Student: The target is the DUF448 domain-containing protein from Chloroflexota, and the binder is a nanobody. Residues are numbered straight along each chain, not by an antibody scheme.
Target sequence: MVNQQQTHQKHIPERSCVVCRTKAPKRSLTRLVVIDGELHIDPSGKMKGRGAYLCQNDGCWERAMKTNVLNHALKVTLTDDSRQRLSEAMPSS
Starting nanobody sequence: QVQLQESGGGLVQAGGSLRLSCAASGSISSLDNVGWYRQAPGKQREFVAISNDEDDIYAGSVKGRFTISRDNAKNTVYLQMNSLEPEDTAVYYCNVLQGYKQYWGQGTQVTVSA

Predicted complex (target, then binder):
């Protein structure tokens, strides 16, 4: 029996965007992880560390860079290098 | 350092087909982690198809109609779209993940008329 959380071929877990709370398969979201106080983009989903997820809405990326939402979710203060990594990866419009 | 350029969009009648292409250039090494997303006016960008070295996944609304593929010799990602419906109307964006970075194209418009 298929439920609302099932992805297309196998059980791909869903996650919520840290900004807009939209649920989607985690592979369709960008995982952000903190390693040694620095935020990194984790394309594989396999990097160890505290993580948060962003959907591919450029508005969510802008708000993540402008507000404390990632600071609270990841329990760090974002550095300038971390903000630049976000800016370089955000969806084009 | 990676540039992505989508093409193949256009106007098509419902029931028709289109193939989108996404050419990658610059310091591209592989197309191991690629995807297609779409955004209709006033809506959030949504996942369409994602492919990695293990499998492909599709949004429920396109499964069975759309197929993601790639040609590594041409550094190009494709989206074959069959049985198009007006609700498929959107700007389609390709996405490549490489070197702990995420790259996006500028998009190609697909419009499906009734």

Tutor: Everything said here about structure and binding is a computed prediction; none of it has been measured.

Student: The first round takes p.Glu54Leu, in the second binding loop, CDR2. Glu54 has no steady contact with the target. What verdict would you give p.Glu54Leu for binding the target?

Tutor: Unfavourable; predicted binding goes down, and by a large margin. The starting design stays the parent. With Leu54 the model no longer settles on a dependable placement, so there are no new contacts to read. Since Glu54 touches nothing steadily, the contacts don't explain the drop. All that can be said is that a charged, water-loving side chain has become a greasy one.

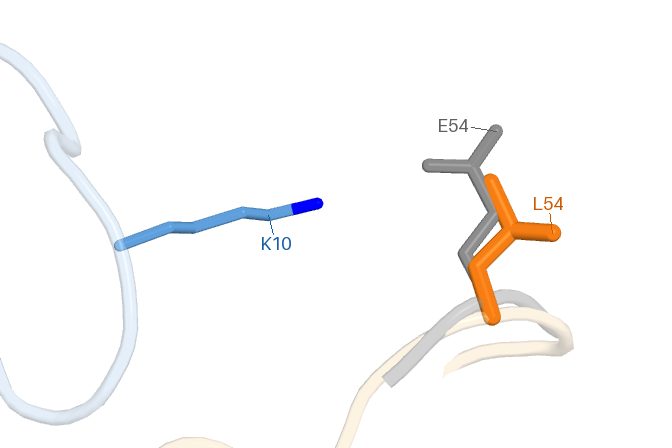
Close-up of p.Glu54Leu laid onto the parent's pose, with the old side chain gray, the new one orange and the target's Lys10 blue. In every panel, a dashed line is a polar contact in that particular model; the description keeps to bonds found in a majority of the models.

Student: The next substitution is p.Ser51Tyr, also in CDR2. Ser51 only grazes the target's Arg27. Is binding to the target preserved in the p.Ser51Tyr variant?

Tutor: No, it's predicted to be much reduced, and the parent is unchanged. The modelled complex loses its reliable arrangement, so Tyr51 has no trustworthy contacts. A likely reason is size: serine is tiny, and tyrosine puts a bulky ring where the parent has almost nothing.

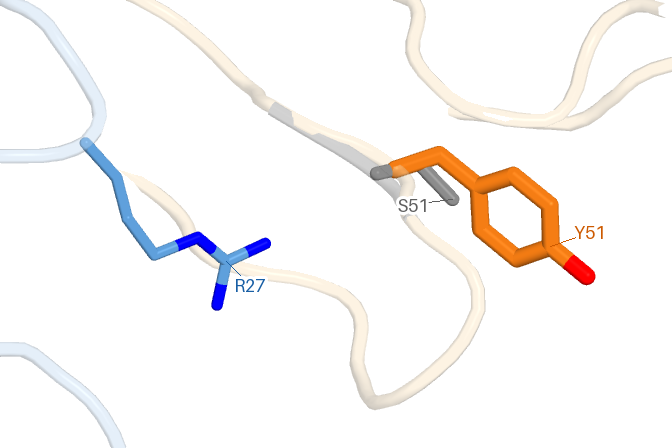
Close-up of p.Ser51Tyr laid onto the parent's pose, with the target's Arg27 drawn.

Student: Now p.Tyr58Phe, at the far end of CDR2. Tyr58 makes no steady contact with the target, and the substitution removes only its hydroxyl. Would you be able to tell me whether p.Tyr58Phe damages the interface between this binder and the target?

Tutor: No, binding likely holds; the prediction puts the two about level. The parent is kept. Phe58 makes no steady contact either, which fits the flat result: the hydroxyl does no visible work at the interface.

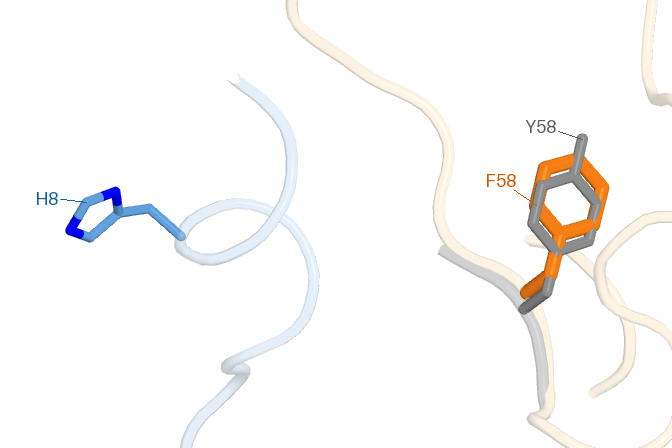
Close-up of p.Tyr58Phe, with the target's His8 drawn.

Student: Back to position 51, this time with p.Ser51Gln. The old residue is the same serine, brushing Arg27. Compare the p.Ser51Gln variant with the parent: which binds the target more tightly?

Tutor: The parent does, by a wide predicted margin, so it stays. Once more the model finds no dependable placement. Glutamine is polar where tyrosine is aromatic, yet both fail here. What they share is being much larger than serine, so bulk is the simplest inference for both.

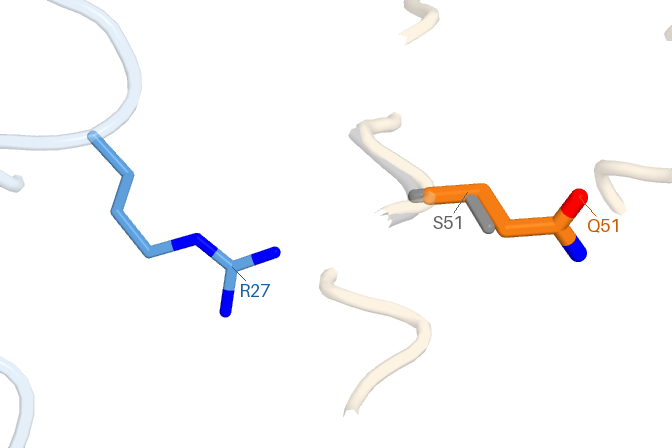
Close-up of p.Ser51Gln laid onto the parent's pose, with the target's Arg27 drawn.

Student: Next is CDR3, the third binding loop, with p.Gln102Arg. Gln102 is busy: its side chain hydrogen-bonds to the target's Thr30 and Gln56 and to the backbone of Ala89, and it also rests against Ala89. What's the effect of p.Gln102Arg on binding to the target?

Tutor: Negative, in the prediction, though not among the steepest falls. The parent stands. Arg102 gives up all of those contacts and only grazes Pro43. Nearby, Arg45 loses its hydrogen bond to the backbone of Ser92, Trp104 loses one to the backbone of Ala89, and Tyr100 leaves Met47. The likely reason is that a longer, charged side chain can't take over glutamine's hydrogen bonds.

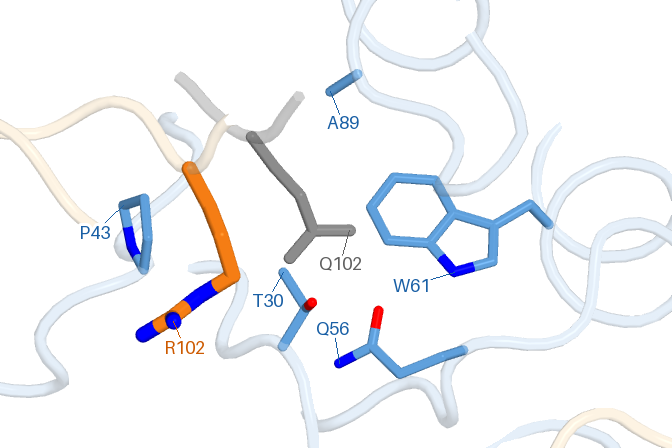
Close-up of p.Gln102Arg, with the target's Thr30, Pro43, Gln56, Trp61 and Ala89 drawn.

Student: The same glutamine, with the same set of hydrogen bonds, is now replaced by an aromatic ring: p.Gln102Phe. Where does the p.Gln102Phe variant land relative to the parent?

Tutor: Well above it; predicted binding improves by a large margin, and p.Gln102Phe is carried forward as the new parent. Phe102 lies against the target's Ser28 and Gln56, and its backbone hydrogen-bonds with the backbone of Ser92.

The whole binder also shifts. Phe47 now reaches Ile12, Tyr100 reaches Ile41 and Tyr103 meets Ser92, while Tyr37 loses its hydrogen bond to the backbone of Ser28, and both Tyr37 and Arg45 come away from Gln56. The inference is that the ring's broad nonpolar surface, in this new placement, is worth more than glutamine's hydrogen bonds.

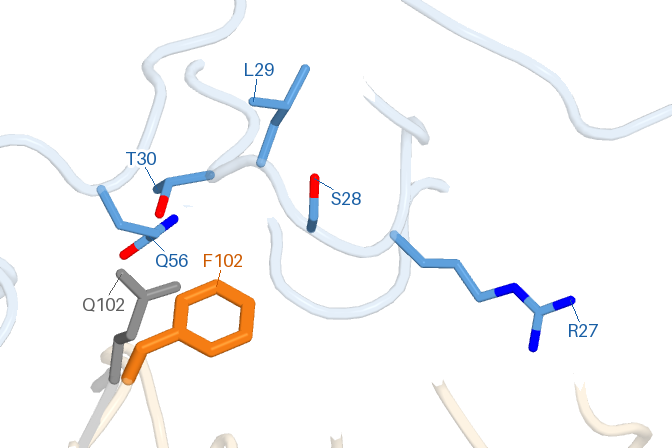
Close-up of p.Gln102Phe with the old binder laid onto the new pose, and the target's Arg27, Ser28, Leu29, Thr30 and Gln56 drawn.

Student: With Phe102 in the parent, the next round is p.Asp55Asn in CDR2. Asp55 forms a salt bridge with the target's Arg27, and its backbone hydrogen-bonds to the same arginine. What verdict would you give p.Asp55Asn for binding the target?

Tutor: Unfavourable; predicted binding goes down, a plain loss rather than a collapse. The parent remains. Asn55 still hydrogen-bonds to Arg27, and Ile57 even gains contact with Pro25. What has gone is the negative charge, so the likely cost is the salt bridge, which a neutral side chain can't form.

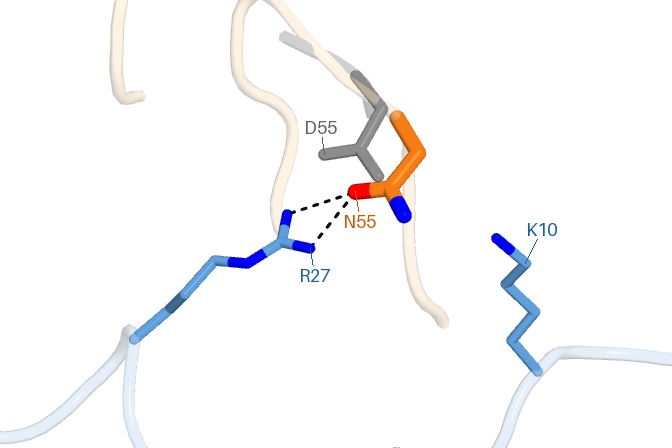
Close-up of p.Asp55Asn, with the target's Lys10 and Arg27 drawn.

Student: p.Asp55Phe swaps that same charged residue, salt bridge and all, for a large ring. Is binding to the target preserved in the p.Asp55Phe variant?

Tutor: No, it's predicted to be greatly reduced, and the parent is kept. Phe55 turns to the target's Lys10 and Ile12, and both of Asp55's links to Arg27 vanish. Ile50 and Ile57 also lose Arg27, and Phe47 loses Ile12. Trp104 gains a hydrogen bond to Gln56, but that doesn't rescue the design. An uncharged ring can't pair with arginine's positive charge, which probably accounts for much of the loss.

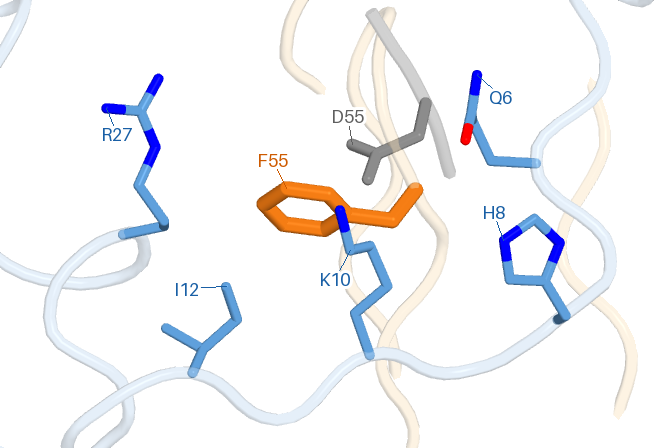
Close-up of p.Asp55Phe, with the target's Gln6, His8, Lys10, Ile12 and Arg27 drawn.

Student: p.Asp55Tyr is also aromatic but carries a hydroxyl. The residue it replaces is still the aspartate paired with Arg27. Would you be able to tell me whether p.Asp55Tyr damages the interface between this binder and the target?

Tutor: Yes, binding likely suffers, and badly, so the parent doesn't change. Tyr55 sits against Ile12 and abandons Arg27. Ile50 and Ile57 lose Arg27 as well, and Phe47 loses Ile12. There are gains: Ile57 touches Pro25, Asn95 hydrogen-bonds to Gln56, and Lys101 to Ser92. They evidently don't compensate in the prediction. As with phenylalanine, the missing negative charge is the likeliest reason.

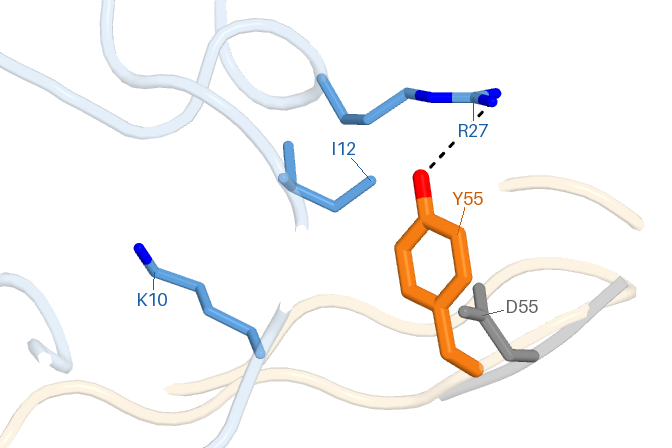
Close-up of p.Asp55Tyr, with the target's Lys10, Ile12 and Arg27 drawn.

Student: Ile50, at the start of CDR2, packs against the target's Arg27 and Ser28. The substitution is p.Ile50Arg. Compare the p.Ile50Arg variant with the parent: which binds the target more tightly?

Tutor: The parent, by a large predicted margin, and it stays in place. The model can't place the variant reliably. Arg50 would bring a positive charge towards Arg27, which is also positive, so repulsion is a reasonable inference, along with the loss of a compact greasy side chain.

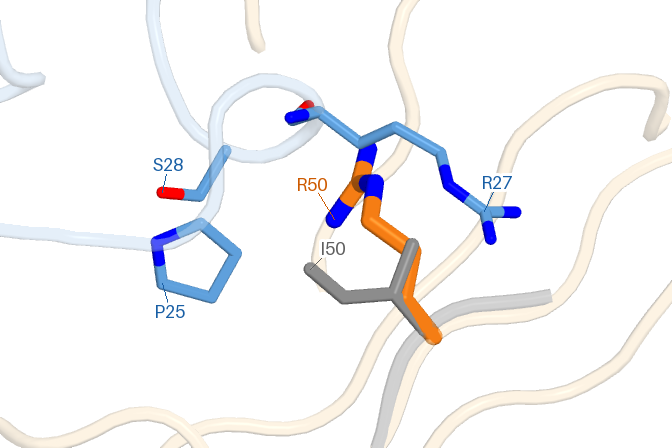
Close-up of p.Ile50Arg laid onto the parent's pose, with the target's Pro25, Arg27 and Ser28 drawn.

Student: In CDR3, Tyr103 rests against the target's Ser92. p.Tyr103Phe keeps the ring and drops the hydroxyl. What's the effect of p.Tyr103Phe on binding to the target?

Tutor: Neutral, as predicted, so the parent is retained. Phe103 keeps the same contact with Ser92. The ring seems to be what matters for that contact, and the hydroxyl looks dispensable.

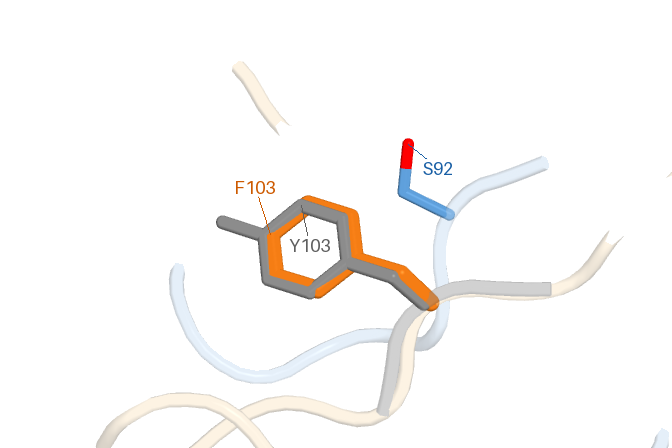
Close-up of p.Tyr103Phe, with the target's Ser92 drawn.

Student: Ile57, in CDR2, packs on the target's Ile12 and Arg27. The substitution p.Ile57Asp puts an acid there. Where does the p.Ile57Asp variant land relative to the parent?

Tutor: Far below it in the prediction; the parent holds. No dependable placement emerges. One might hope that an acid beside Arg27 would help, but Ile57 also covers Ile12, and a charged side chain is a poor partner for that greasy surface. That is the probable cost.

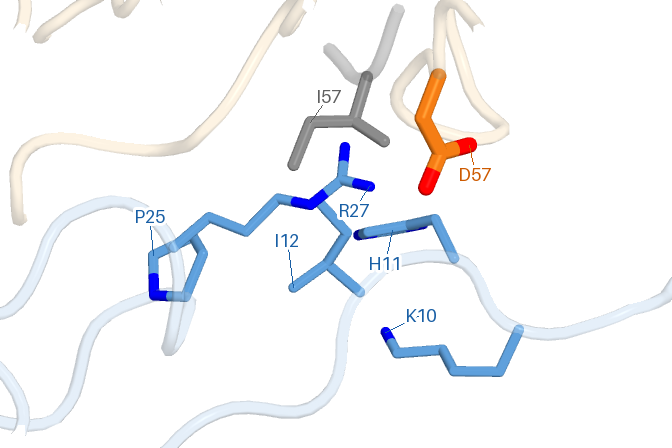
Close-up of p.Ile57Asp, with the target's Lys10, His11, Ile12, Pro25 and Arg27 drawn.

Student: Lys101 in CDR3 lies against the target's Ala89. The round is p.Lys101Asn. What verdict would you give p.Lys101Asn for binding the target?

Tutor: Unfavourable; predicted binding goes down sharply, and the parent is unchanged. The variant has no settled placement to inspect. Asparagine is shorter than lysine and uncharged, so it probably can't cover the same surface, though one contact with Ala89 hardly explains so large a fall.

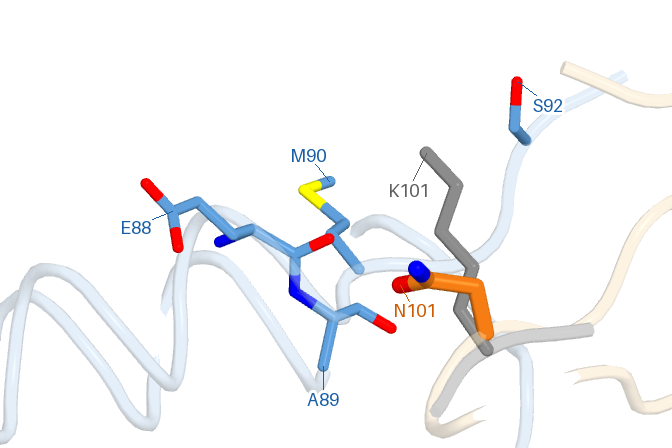
Close-up of p.Lys101Asn laid onto the parent's pose, with the target's Glu88, Ala89, Met90 and Ser92 drawn.

Student: Position 55 again, with p.Asp55Gln. The parent's Asp55 still has its salt bridge and backbone hydrogen bond to Arg27. Is binding to the target preserved in the p.Asp55Gln variant?

Tutor: No, it's predicted to be reduced, plainly but not drastically. The parent stays. Gln55 only skims Arg27, and Ile57 loses its own contact there. Like asparagine, glutamine is polar but neutral, so the missing charge again fits the result.

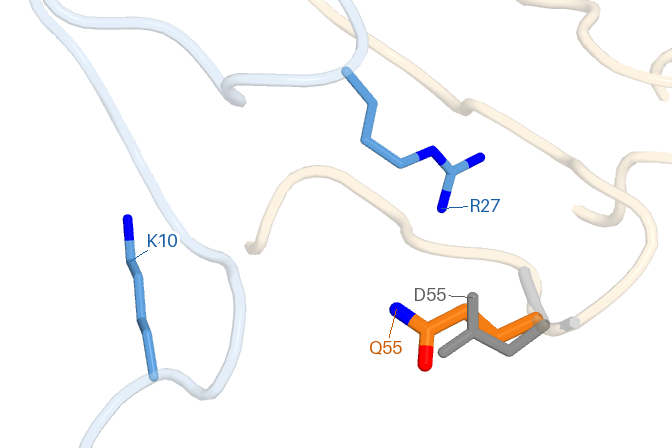
Close-up of p.Asp55Gln, with the target's Lys10 and Arg27 drawn.

Student: Tyr100, in CDR3, packs on the target's Ile41 and Pro43. p.Tyr100Val trades its ring for a small branched side chain. Would you be able to tell me whether p.Tyr100Val damages the interface between this binder and the target?

Tutor: No, it likely benefits binding. The predicted gain is clear, and p.Tyr100Val joins p.Gln102Phe in the new parent. Val100 keeps Ile41 and Pro43 and adds Ala89. Elsewhere, Asn33 gains a hydrogen bond to the backbone of Arg27, Asn95 gains one to Gln56, and Lys101 reaches Pro91. A plausible reading is that a compact greasy side chain suits this nonpolar patch better than a large ring does.

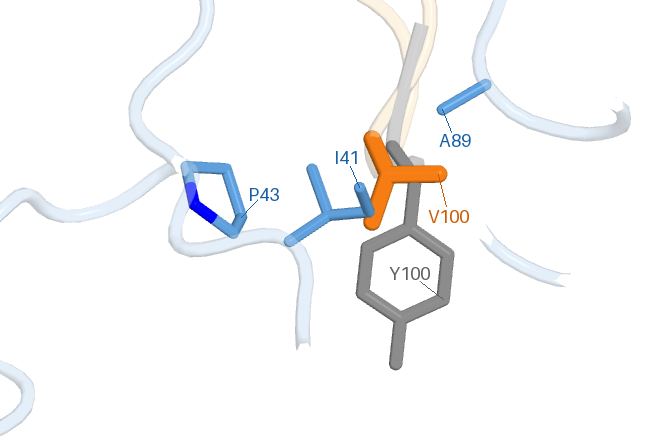
Close-up of p.Tyr100Val, with the target's Ile41, Pro43 and Ala89 drawn.

Student: On that parent, p.Ile57Val is a very small trim. Ile57 still packs on Ile12 and Arg27. Compare the p.Ile57Val variant with the parent: which binds the target more tightly?

Tutor: The parent does, by a plain predicted margin, so it's kept. Val57 holds Ile12 but loses Arg27. The hydrogen bonds from Asn33 and Asn95 disappear too, as does Phe102's contact with Pro91. Valine is slightly smaller and still greasy, so lost reach is the likely reason.

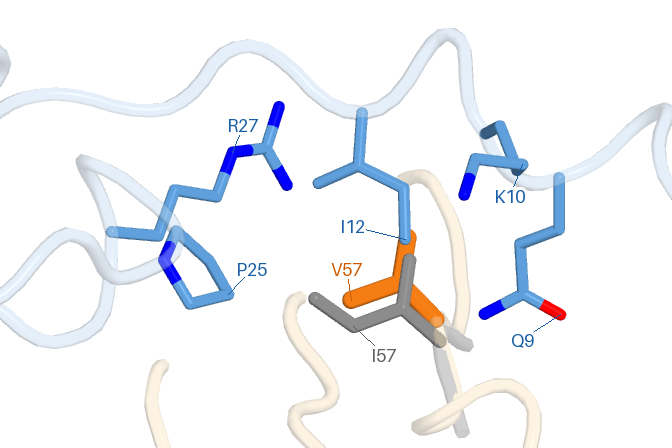
Close-up of p.Ile57Val, with the target's Gln9, Lys10, Ile12, Pro25 and Arg27 drawn.

Student: Lys101 now packs along Ala89, Met90, Pro91 and Ser92 of the target. The substitution is p.Lys101Leu. What's the effect of p.Lys101Leu on binding to the target?

Tutor: Negative, and strongly so in the prediction; the parent remains. The model gives no reliable placement. Leucine is greasy and asparagine polar, yet both fail at 101. Both are shorter than lysine and lack its charge, so length, charge or both may matter. The contacts show no charged partner that would decide it.

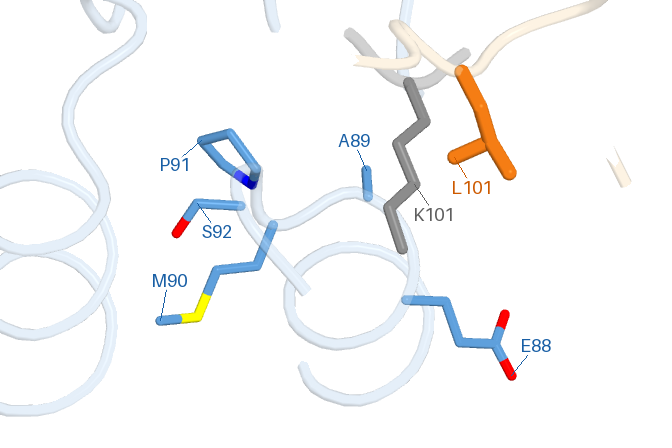
Close-up of p.Lys101Leu, with the target's Glu88, Ala89, Met90, Pro91 and Ser92 drawn.

Student: Then p.Phe102Ile. Phe102 packs on the target's Ser28, Gln56 and Pro91, with a backbone-to-backbone hydrogen bond to Ser92. Where does the p.Phe102Ile variant land relative to the parent?

Tutor: Far below it, by prediction, and the parent is unchanged. The placement is no longer dependable. Isoleucine is greasy too, so greasiness alone doesn't seem to be enough; the broad, flat aromatic ring is probably what this spot needs.

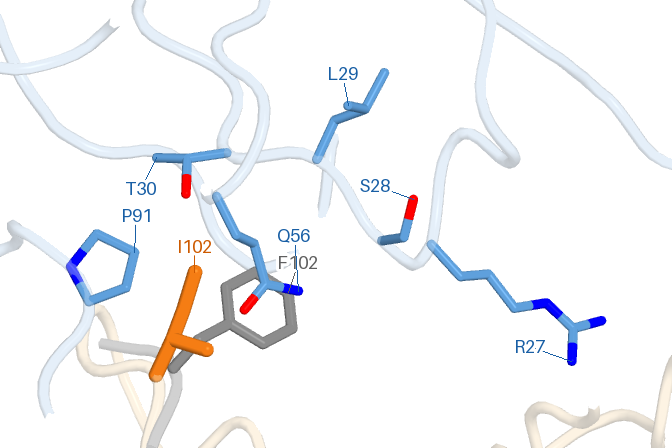
Close-up of p.Phe102Ile laid onto the parent's pose, with the target's Arg27, Ser28, Leu29, Thr30, Gln56 and Pro91 drawn.

Student: That was the last round. Which design stands at the end?

Tutor: The best is the starting nanobody with p.Gln102Phe and p.Tyr100Val, predicted to bind far better than the start.
Final nanobody sequence: QVQLQESGGGLVQAGGSLRLSCAASGSISSLDNVGWYRQAPGKQREFVAISNDEDDIYAGSVKGRFTISRDNAKNTVYLQMNSLEPEDTAVYYCNVLQGVKFYWGQGTQVTVSA

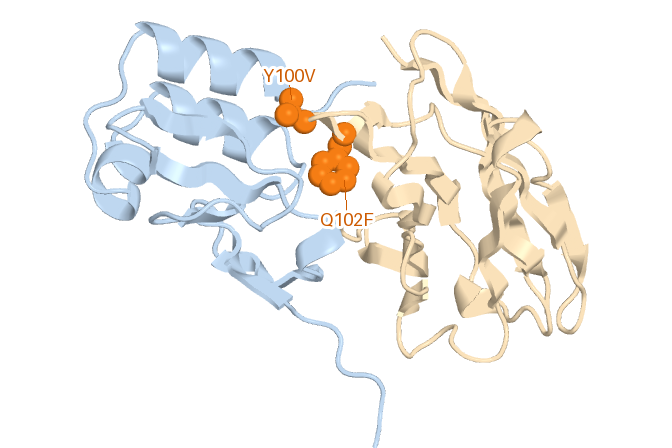
The whole final complex, with the target pale blue, the binder pale orange, and the side chains that differ from the start shown as orange spheres.

Student: So what does this target want from a binder?

Tutor: The predictions favor an acid facing Arg27. Aspartate at 55 beats asparagine, glutamine, phenylalanine and tyrosine, and asparagine falls short even with a hydrogen bond to that arginine. Around it they favor greasy, well-fitted side chains: isoleucine at 57, where valine is too small and aspartate far worse, and isoleucine at 50, where arginine fails.

In CDR3, they favor phenylalanine at 102 against Ser28, Gln56 and Pro91. Glutamine there is weaker, and arginine and isoleucine each fall below the parent they were tried on. Valine at 100 suits the patch of Ile41, Pro43 and Ala89 better than tyrosine. Lysine at 101 is best left alone, though why is less certain.

Student: And what should be avoided?

Tutor: Bulk at 51, where tyrosine and glutamine both fail in place of serine, and leucine at 54, for reasons the contacts don't reveal. Tyrosine and phenylalanine look interchangeable at 58 and 103, so those hydroxyls offer little to gain or lose. All of this is what the models favor, and whether any of these designs really binds is still unknown.